# Shaping a minibinder for a ricin B-type lectin domain

The binder covers a patch of strands and loops, with aromatic and aliphatic side chains bordered by charged ones, on the ricin B-type lectin domain of Xenopus tropicalis polypeptide N-acetylgalactosaminyltransferase 11.

Target sequence: RPKILQRGRLINMQTNRCLVAQGHPSQKGGLVVAKECDYNDSEQVWSYNEEHELILSNLLCLDMSETRSSDPPRLMKCHGSGGSQQWVFGKSNRLYQVSVGQCLKLVDPMSRKGYVSMAICDGSPSQQWHLE

The starting design, a helical minibinder of 68 residues: MEEKFRKILKQFERFAEKMKGNKEVAKDILEDAYEFFKEQMRKYGGGESKEFFEELLEKIKKQIKKLK

Each round tests a binder mutation against the template, meaning the best design so far. All structures and changes in binding come from computational prediction, with nothing measured experimentally.

## Helices 1 and 2 against the strands and loops

Problem: What does Met19 to Tyr, in helix 1, do?

Solution: Predicted affinity is lower, so the template stays. Met19 rests against target Ile120 and Asp122, whereas the variant cannot be placed reliably. A rigid ring may be too bulky here.

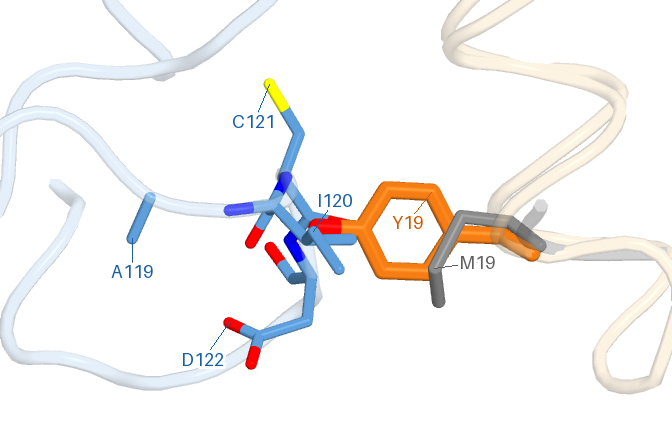
Met19 (gray) to Tyr (orange), overlaid on the earlier pose, near target Ile120, Cys121 and Asp122 (blue). In every panel, a dashed line is a polar contact in that particular model; only those that persist from model to model count as bonds in the text.

Problem: How does Asp32 to Ser, in helix 2, fare?

Solution: It is computed to be unfavorable and is dropped. Asp32 lies against target Gly90 and Tyr96, hydrogen bonding to Tyr96 and the Lys91 backbone. No dependable pose emerges with serine, which may be too short to bridge these partners.

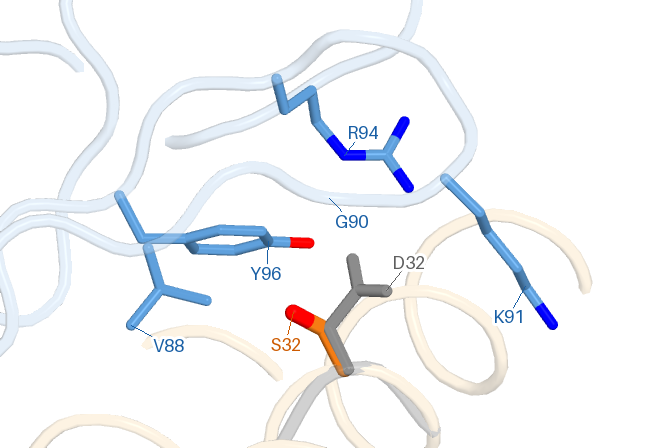
Asp32 to Ser, overlaid on the earlier pose, near target Gly90, Lys91 and Tyr96.

Problem: What follows from Asp28 to Glu, in helix 2?

Solution: Predicted affinity is higher, and Glu28 enters the template. Asp28 touches target Lys91, hydrogen bonds to Ser92 and forms a salt bridge with Arg94. Glu28 keeps only the salt bridge. Meanwhile, binder Asp32 gains a hydrogen bond to target Ser92, and binder Glu31 stops packing against target Lys91. The longer acid may reach the arginine more comfortably while leaving the serine to Asp32.

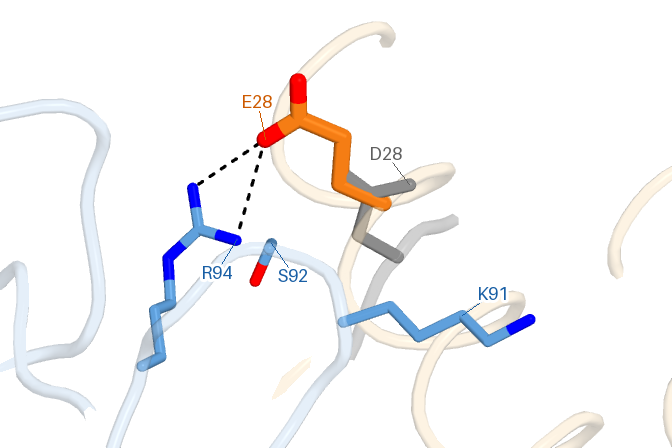
Asp28 to Glu, with target Lys91, Ser92 and Arg94.

Problem: Does Tyr44 to Val, farther along helix 2, matter?

Solution: Predicted affinity is about the same, and Tyr44 stays. The ring only grazes target Glu50, and valine makes no lasting contact. Binder Lys43 gains a hydrogen bond to the target's Glu50 backbone and binder Glu31 again packs against target Lys91, without evident benefit.

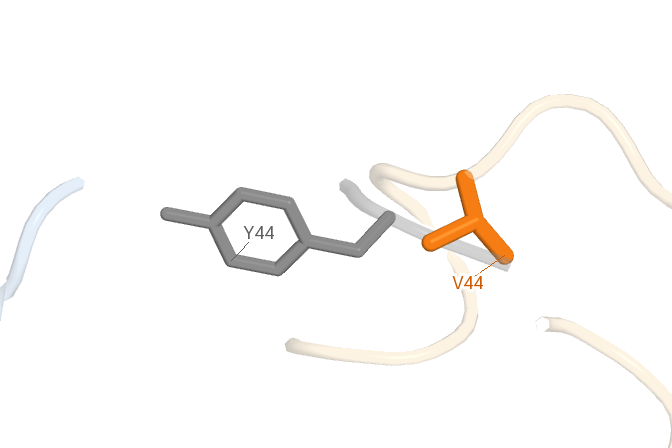
Tyr44 to Val, with the old binder overlaid on the new pose and no target residue near enough to draw.

Problem: What about Gln11 to Ile, in helix 1?

Solution: The mutation is computed to be neutral and is not kept. In this template Gln11 leans on target Val98, while isoleucine meets Gly101, apparently an even trade.

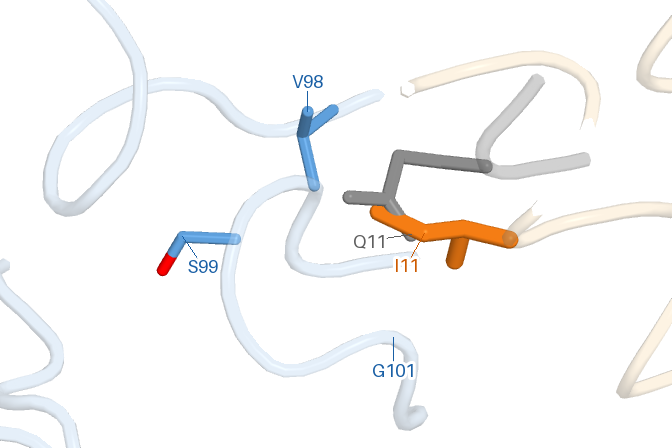
Gln11 to Ile, with target Val98, Ser99 and Gly101.

Problem: How does the design respond to Asp32 to Ile, in helix 2?

Solution: Predicted affinity is far lower, so Asp32 remains. The aspartate hydrogen bonds to the target's Ser92 and Tyr96 side chains and its backbone at Lys91 and Ser92. The variant has no trustworthy pose, plausibly because a hydrocarbon side chain cannot satisfy these polar groups.

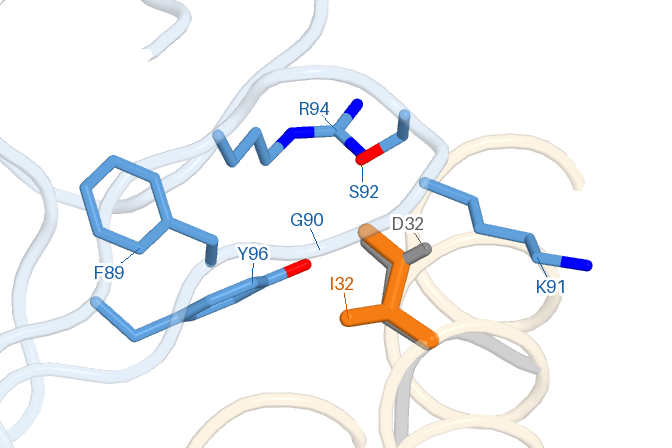
Asp32 to Ile, overlaid on the earlier pose, near target Lys91, Ser92 and Tyr96.

## Along the face of helix 1

Problem: What is the effect of Lys18 to Asn?

Solution: Predicted affinity hardly moves, and the template is unchanged. Lys18 brushes target Gly101, while asparagine settles against Ile120. Neither contact seems to offer an advantage over the other.

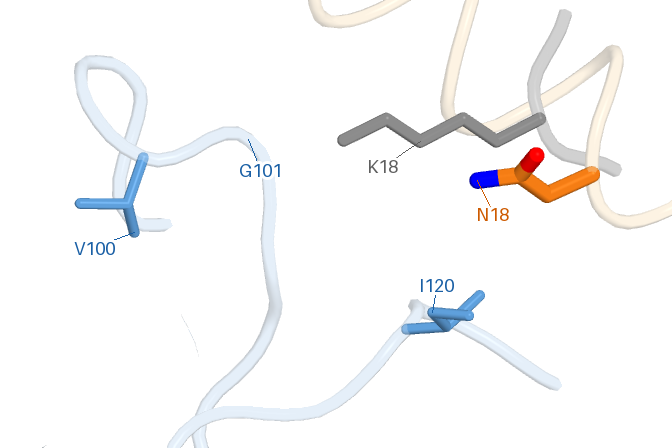
Lys18 to Asn, with target Val100, Gly101 and Ile120.

Problem: What happens with Phe15 to Met?

Solution: It is computed to be strongly favorable, and Met15 joins Glu28 in the template. Phe15 sits against target Tyr96 and Gly101; methionine keeps these contacts and also reaches Cys121. Its flexible, nonpolar chain may follow the surface better than a flat ring. Phe15 also touches that cysteine in the starting design, so the added contact is probably not the whole explanation.

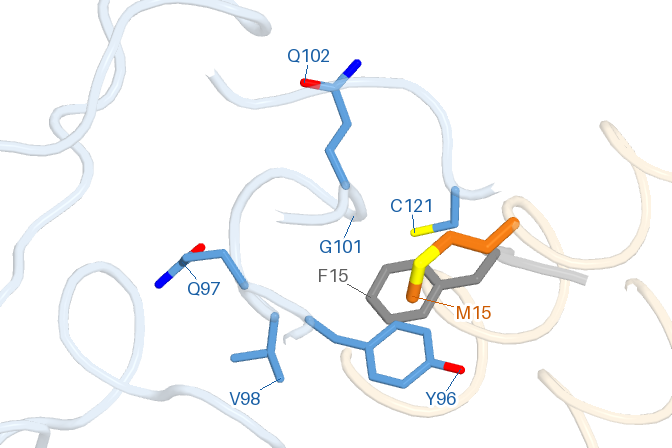
Phe15 to Met, with target Tyr96, Gly101 and Cys121.

Problem: Does the charge reversal Lys4 to Glu make a difference?

Solution: Predicted affinity stays level, and Lys4 is retained. Lysine only skims target Ser81 and glutamate finds no stable partner, suggesting that charge matters little at this edge.

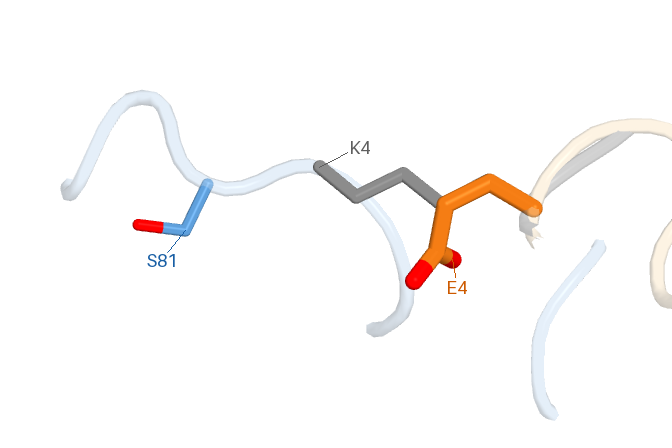
Lys4 to Glu, with target Ser81.

Problem: What comes of Met15 to Tyr?

Solution: This round gives much lower predicted affinity, so Met15 stays. Tyrosine gives up methionine's packing against target Tyr96 and Cys121. It lies against target Gly101, Gln102 and Ile120, hydrogen bonding to Gln102 and the backbone of Val100 and Gly101.

Elsewhere, binder Lys4 and Glu28 gain hydrogen bonds, but binder Phe12 leaves target Val88, and binder Asp32 loses its bond to the target's Ser92 backbone. The bulky ring seems to disturb the central fit more than new hydrogen bonds can repay.

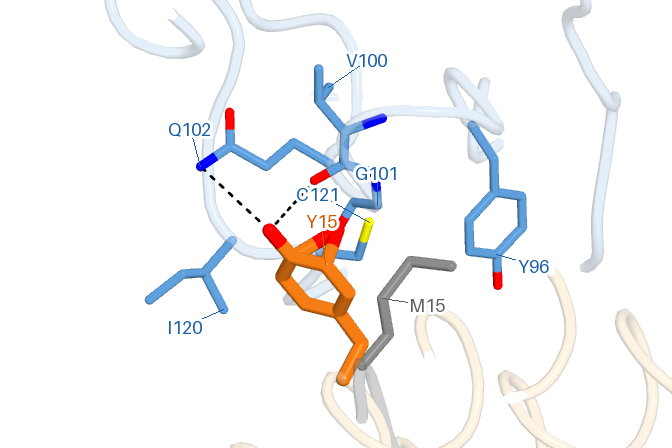
Met15 to Tyr, with target Tyr96, Gly101, Gln102 and Cys121.

## The rim and the positions beyond it

Problem: How does Met41 to Lys, in helix 2, turn out?

Solution: It is computed to be neutral and is set aside. Neither side chain holds a contact with the target, which probably explains why the added charge goes unnoticed.

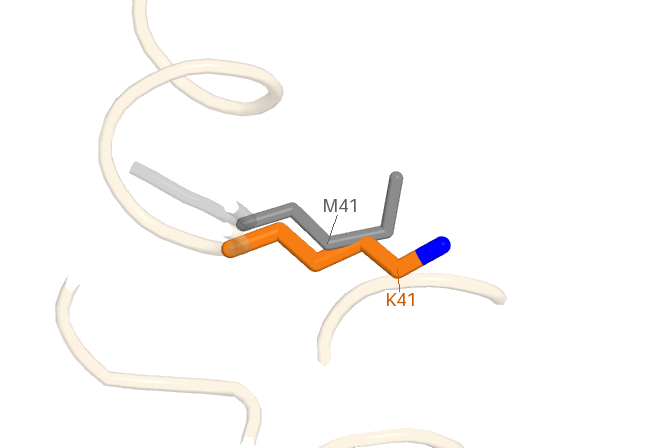
Met41 to Lys, with no target residue close enough to show.

Problem: What does Gln11 to Thr, in helix 1, change?

Solution: Predicted affinity is similar, and Gln11 stays. In the current template, glutamine hydrogen bonds to the target's Ser99 backbone and rests on Gly101. Threonine just grazes target Val98 and Gly101, and binder Ile8 loses its contact with that valine. The hydrogen bond therefore appears dispensable.

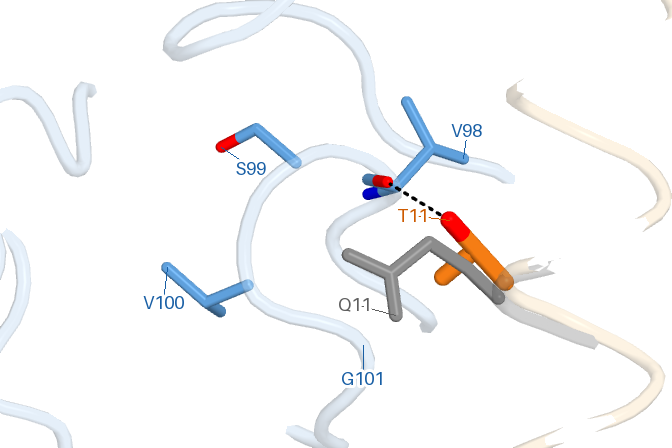
Gln11 to Thr, with target Val98, Ser99 and Gly101.

Problem: And Lys59 to Arg, in helix 3?

Solution: Essentially no change in affinity is predicted, so the template stands. The positive charge is preserved, and neither residue steadily engages the target.

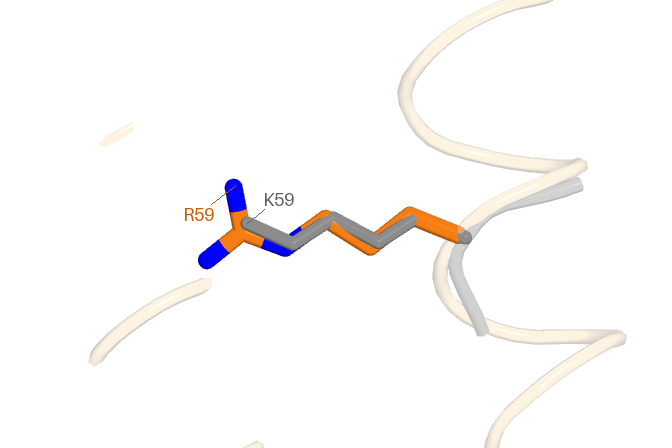
Lys59 to Arg, with no target residue within drawing distance.

Problem: Where does Gln11 to Ala, in helix 1, lead?

Solution: The mutation is computed to be unfavorable and is discarded. Alanine loses glutamine's contacts with target Ser99 and Gly101 and scarcely reaches Val98. Since isoleucine and threonine are tolerated, this position seems to need some bulk more than a particular bond.

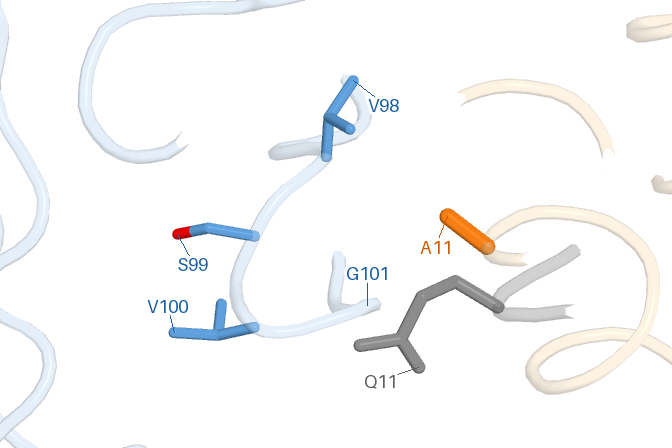
Gln11 to Ala, with target Val98, Ser99 and Gly101.

Problem: How does Met19 to Asn, in helix 1, compare?

Solution: Predicted affinity is about equal, and Met19 is kept. Packing against target Cys121 and Asp122 gives way to a hydrogen bond with the Cys121 backbone, which may compensate. Together with the tyrosine round, this suggests that size matters more here than polarity.

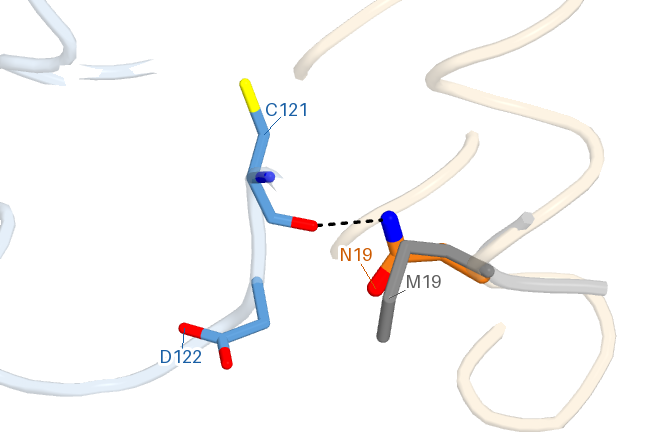
Met19 to Asn, with target Cys121 and Asp122.

Problem: What results from Lys4 to Asn, in helix 1?

Solution: The computed effect is negligible, and Lys4 remains. As with glutamate, only a glancing contact with target Ser81 disappears.

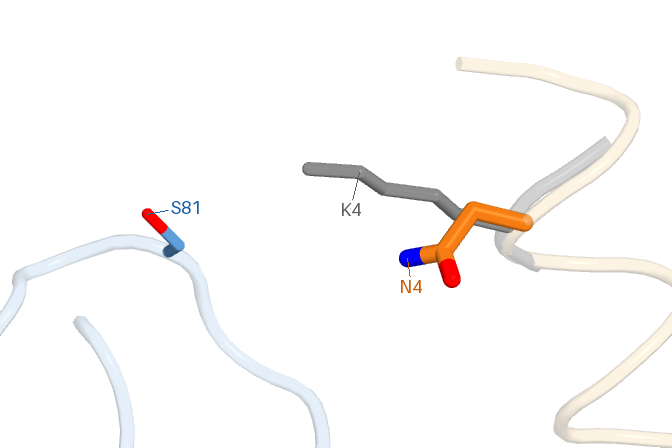
Lys4 to Asn, with target Ser81.

## The interface as a whole

The best design carries Asp28 to Glu and Phe15 to Met. Its predicted affinity is far higher than that of the starting design, and its interface is modelled with confidence.

Final sequence: MEEKFRKILKQFERMAEKMKGNKEVAKEILEDAYEFFKEQMRKYGGGESKEFFEELLEKIKKQIKKLK

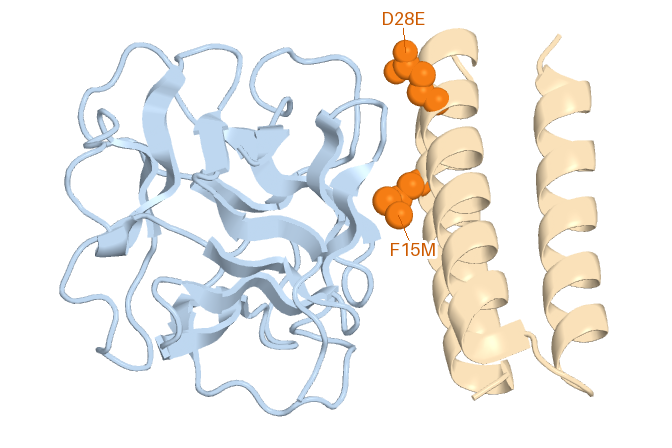
The final complex, with the target pale blue, the binder pale orange and the mutated Met15 and Glu28 side chains as orange spheres.

The predictions favor a binder built around target Tyr96. At binder position 15, they prefer flexible, nonpolar methionine, lying across target Tyr96, Gly101 and Cys121. At position 32 they favor aspartate, which hydrogen bonds to target Tyr96 and the Lys91–Ser92 loop, and at position 28 glutamate, paired with target Arg94. Binder Phe12, Ile29 and Phe36 add nonpolar packing, and binder Lys43 pairs with target Glu50 and Glu51, though no round tests these positions.

Binder position 11 accepts glutamine, isoleucine or threonine, and position 19 methionine or asparagine, while the mutations tried at 4, 18, 41, 44 and 59 make little computed difference. The predictions argue against aromatic rings at 15, tyrosine at 19, alanine at 11, and serine or isoleucine at 32. They also caution against gaining hydrogen bonds at the expense of the central packing.